Interviewer: The target is a lipid/polyisoprenoid-binding YceI-like domain-containing protein from Actinomycetes, with this sequence: MSGYAGRVPTFDAAAVNCRVSVFREGLLTSMGHDVTFQVTSLSADVGDDGITVDLDAGSLRVITEAVKDSDRKDIEKNTDKTLEVRKHPKIQFRSVSVVRDGDRARIEGDLTLHGVTKPISVEADDDGQHWNAKIALDQREFGIKPFSAMLGALKVKPNVEVTISVPHA

The starting design is an 84-residue minibinder: GEYDPFAFPPDEDENEKDKKIAAKIHEFANRALKKAGNKKPKVWRLLVRILEEVAEKRKDGITLEEAEKIIAKYDKKFEEIMNQ

How does it sit?

Designer: The binder's opening loop lies across the target, with F6 in a largely hydrophobic patch and D11 against the target's loop from S148 to G152. Two binder helices meet the target's L27, L28, M31, M150 and L151. All structures and outcomes here are computed predictions, untested by experiment.

Interviewer: I only have budget for variants that improve binding. Does F to G at position 6, with D to E at 18, qualify? F6 touches the target's V35, I75, F147 and L154, among others; D18 has no steady contact.

Designer: It doesn't; predicted binding goes down, so we keep the start. The variant has no reliable placement. Glycine probably leaves the hydrophobic patch uncovered, though the two substitutions aren't separated.

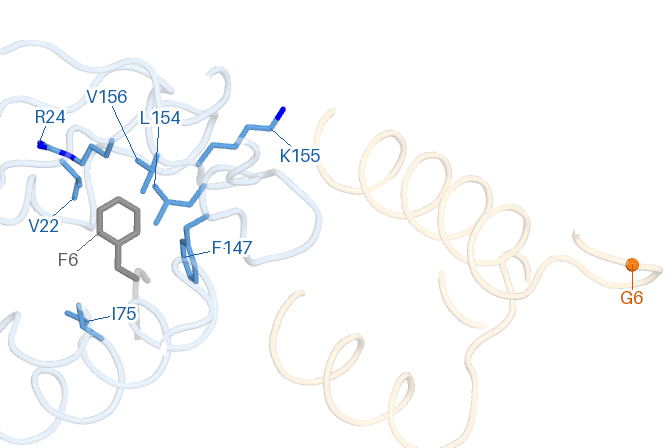
F to G at 6, overlaid on the earlier pose, with the old side chain gray, the new residue orange, and target residues including I75, F147 and L154 blue. Here and below, any dashes link polar atoms that lie close in one sampled model; some don't hold up in repeat predictions, and the text doesn't count them.

Interviewer: W44, in the binder's second helix, rests against the target's L28 and M31. Would you expect W to L there to loosen the hold?

Designer: No, it's predicted to tighten it, making this the best design so far. L44 keeps only M31, which the binder's V48 now reaches too. Removing the bulky ring may let the helix settle better.

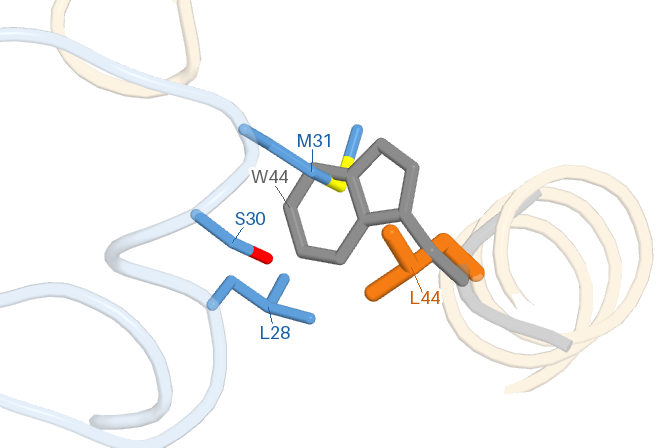
W to L at 44, beside target L28, S30 and M31.

Interviewer: How would binding shift with A to G at position 29, where the first helix touches the target's L27?

Designer: It would probably strengthen, and we carry G29 forward. It only grazes L27, and the binder's H26 loses that contact, but binder L47 gains it while L51 gains target L28 and A153. Glycine usually destabilizes helices, so better packing nearby may outweigh that cost.

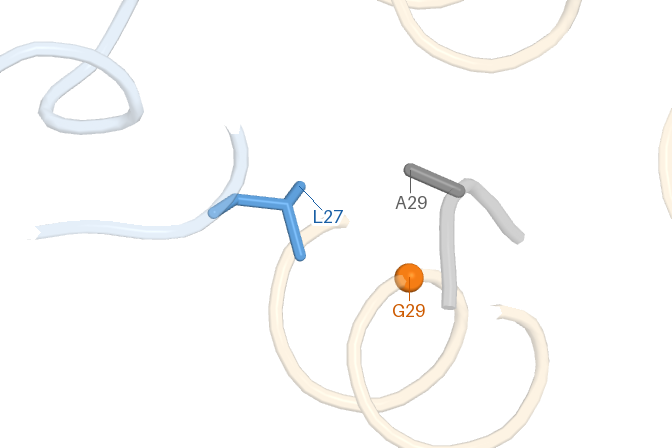
A to G at 29, beside target L27.

Interviewer: True or false: V to S at position 48, where the second helix meets the target's M31, strengthens binding.

Designer: False; modelled binding gets weaker, so valine stays. Serine only brushes the target's L28, M31 and M150. A small hydroxyl group is probably a poor partner for those greasy side chains.

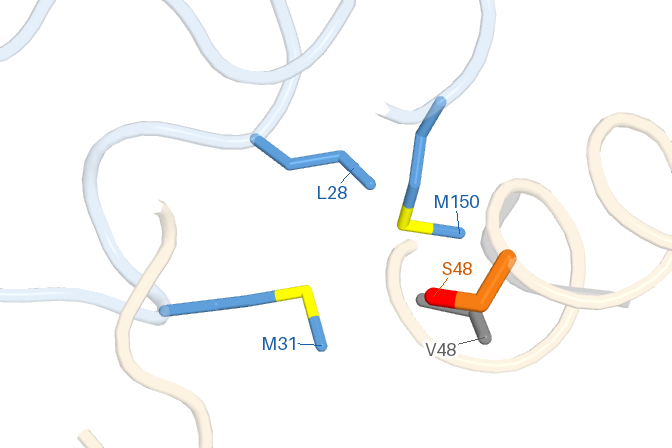
V to S at 48, near target L28, M31 and M150.

Interviewer: Y3, in the binder's loop, also leans on M31. Does Y to I there earn a place in my budget?

Designer: It doesn't; predicted binding is flat, and we keep tyrosine. Isoleucine leaves M31 and skims the target's K68 and D71, suggesting that the ring's contact adds little in this design.

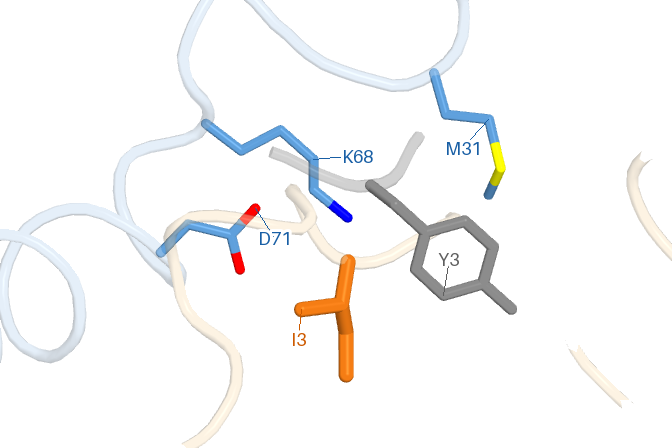
Y to I at 3, with target M31, K68 and D71.

Interviewer: The binder's D4 hydrogen-bonds to the target's H33 and touches D71 and I75. Would D to N there loosen the hold?

Designer: No, the computed hold is about the same, so aspartate stays. Asparagine retains only the I75 contact. Perhaps removing a negative charge near D71 offsets the lost hydrogen bond.

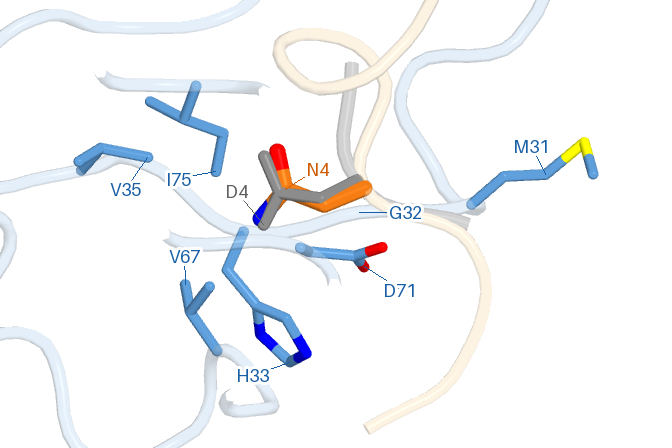
D to N at 4, near target H33, D71 and I75.

Interviewer: The binder's D11 hydrogen-bonds to the target's S148 and to the backbone from A149 through G152. How would binding shift with D to G there?

Designer: It would likely weaken, so we keep D11. Only the backbone-to-backbone bond with S148 survives. A carboxylate can accept several hydrogen bonds from a loop curled around it, and losing that network probably explains the drop.

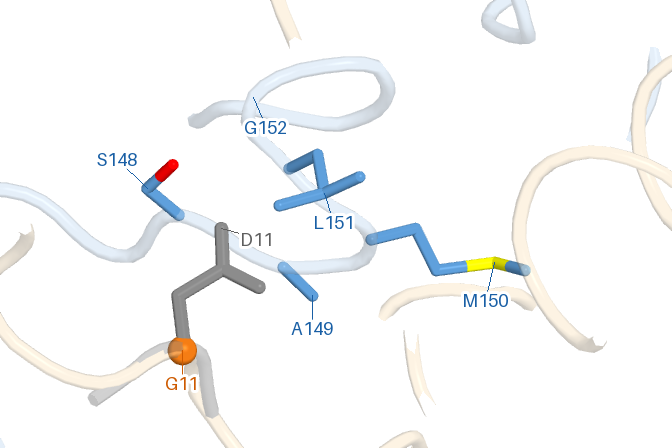
D to G at 11, against target S148 through G152.

Interviewer: The binder's F8 touches the target's M150, and its backbone bonds to N78. True or false: F to I there strengthens binding.

Designer: False; predicted binding is essentially unchanged, and F8 stays. Isoleucine keeps both contacts and adds the target's A149. The ring seems dispensable, and the backbone bond doesn't require it.

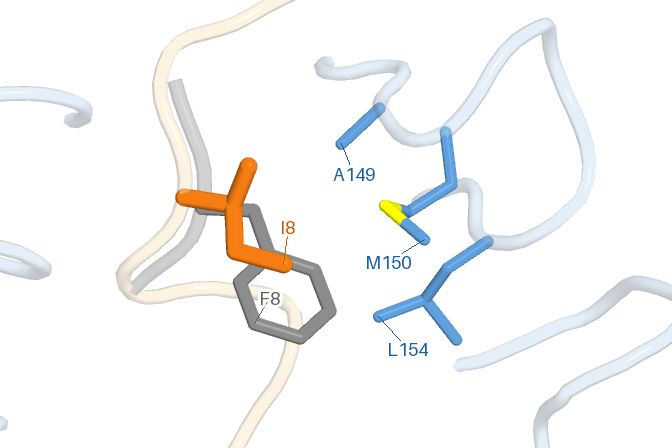
F to I at 8, near target A149, M150 and L154.

Interviewer: Does E to N at position 14, with L to N at 51, qualify for my budget? E14, in the loop, grazes the target's L151; L51, in the second helix, sits among target L28, M150, L151 and A153.

Designer: It doesn't; predicted binding falls sharply, with no dependable bound arrangement, and neither is kept. I suspect the polar amide at 51, which would shed water without finding good partners, but position 14 could contribute.

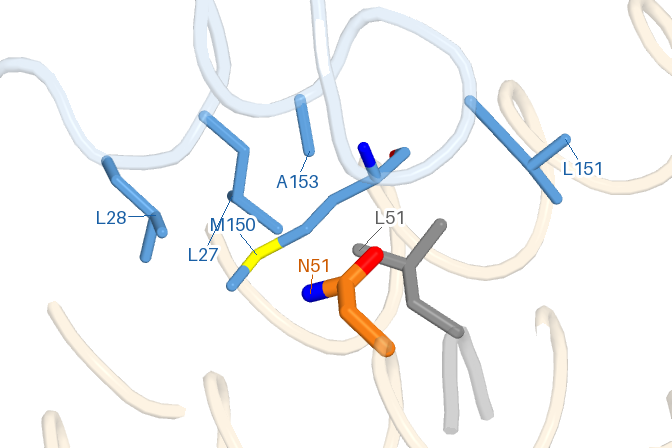
L to N at 51, among target L28, M150, L151 and A153.

Interviewer: Would E to K at position 2, with L to A at 44, loosen the hold? E2, near the binder's tip, brushes the target's K68, and L44 touches M31.

Designer: No, the modelled hold is about unchanged, and we take neither. K2 skims the target's K68 and D71, A44 still reaches M31, and binder L47 gains target L28. Position 44 apparently needs little bulk.

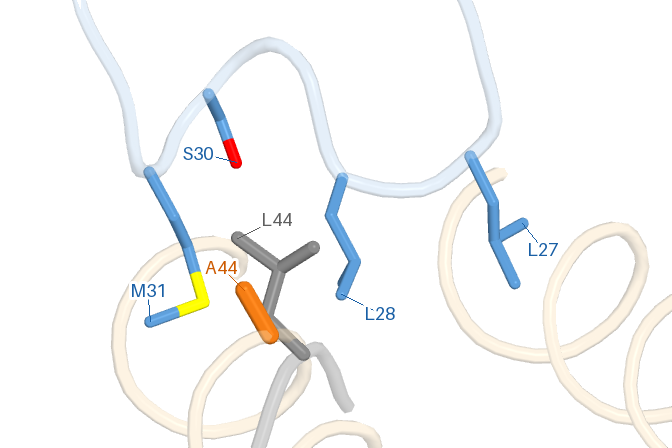
L to A at 44, near target L27, L28, S30 and M31.

Interviewer: How would binding shift with D to E at position 4 and F to A at 8? D4 meets the target's H33, D71 and I75, and F8 meets N78 and M150.

Designer: It would probably strengthen, and both enter the best design so far. E4 bonds to H33's side chain and backbone, despite lying near the like-charged D71. A8 keeps the N78 bond but loses M150 here. The binder's Y3 gains M150 and a backbone bond with target G32. Glutamate's longer reach and alanine's smaller size may both help reseat the loop; neither can take sole credit.

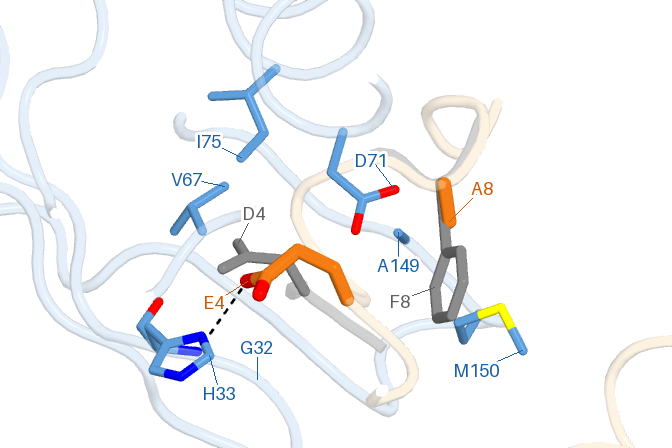
D to E at 4 and F to A at 8, with target G32, H33, D71 and M150.

Interviewer: True or false: F to L at position 6, with A to I at 55, strengthens binding. F6 still covers its broad patch, while A55, in the second helix, has no steady contact.

Designer: True, predicted binding improves, and both carry forward. L6 reaches less of the target but keeps V35, I75, F147, L154 and the backbone bond to N78. I55 now lies against target M150 and L151. That added hydrophobic packing could explain the gain, although its effect isn't isolated.

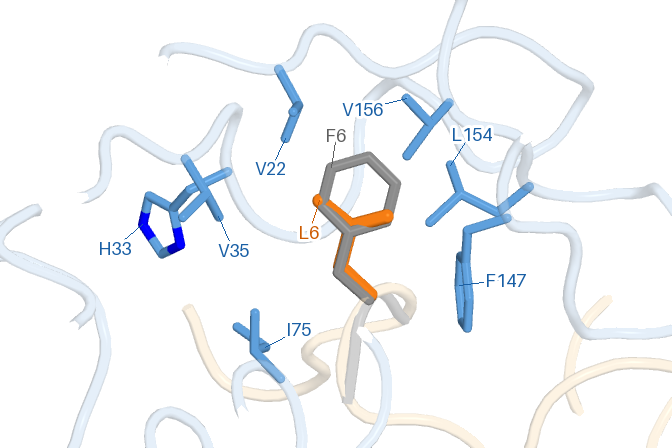
F to L at 6, among target V35, I75, F147 and L154.

Interviewer: Is A to W at position 7, with V to F at 54, worth my budget? A7, in the loop, touches the target's D71; V54, in the second helix, touches L151.

Designer: It isn't; computed binding drops steeply, and we keep neither. W7 adds the target's I75 and F147, and F54 retains L151, but the binder's Y3 loses M31, G32 and M150. The added bulk may displace the loop, though I can't say which ring is responsible.

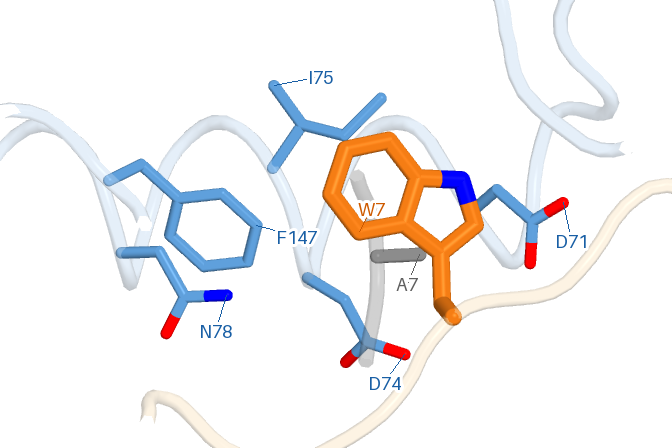
A to W at 7, near target D71, I75 and F147.

Interviewer: The binder's E52 only grazes the target's M150. Would E to P there loosen the hold?

Designer: Yes, it's expected to loosen greatly, so E52 stays. No convincing placement emerges. Proline lacks the backbone hydrogen that a helix needs, and probably distorts the stretch carrying the binder's L51 and I55.

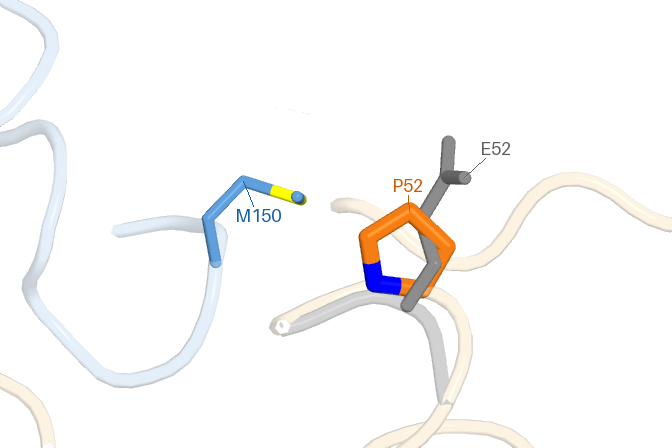
E to P at 52, overlaid on the earlier pose, beside target M150.

Interviewer: How would binding shift with P to F at position 5, where the loop rests on the target's M31 and L154?

Designer: It would likely weaken, so proline stays. Phenylalanine keeps only L154. The binder's E4 gains target V67, but Y3 and E4 lose G32, and L6 loses L154. Proline's rigid ring probably holds its neighbours in position.

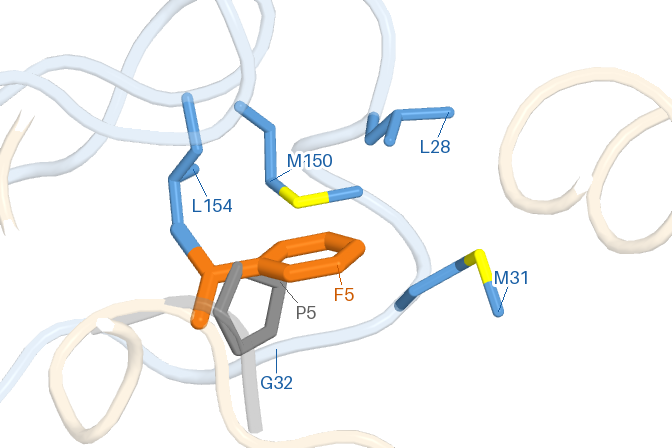
P to F at 5, near target M31, G32 and L154.

Interviewer: Which design comes out best overall?

Designer: The one with D to E at 4, F to L at 6, F to A at 8, A to G at 29, W to L at 44 and A to I at 55. It is predicted to bind far better than the start, with a confidently modelled interface: GEYEPLAAPPDEDENEKDKKIAAKIHEFGNRALKKAGNKKPKVLRLLVRILEEVIEKRKDGITLEEAEKIIAKYDKKFEEIMNQ

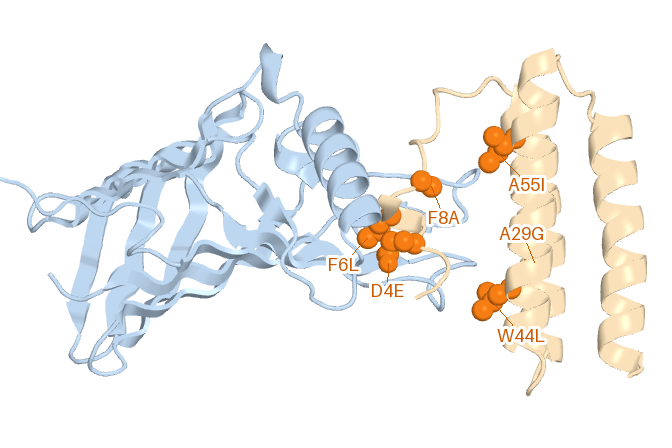
The final complex, with the target pale blue, the binder pale orange, and side chains that differ from the start as orange spheres.

Interviewer: So what does this target want from a binder?

Designer: In the binder's loop, the predictions favor proline at 5, a hydrophobic side chain at 6 against the target's V35, I75, F147 and L154, and aspartate at 11 to bond with S148 through G152. Glutamate at 4, reaching target H33, is favored in combination with alanine at 8.

On the helices, they favor aliphatic side chains at 48, 51 and probably 55, covering the target's L28, M31, M150 and L151, with glycine at 29 and something smaller than tryptophan at 44. They argue against serine at 48, phenylalanine at 5, glycine at 11 and proline at 52. Glycine at 6, asparagine at 51 and large rings at 7 and 54 also look risky, though that evidence comes only from paired substitutions.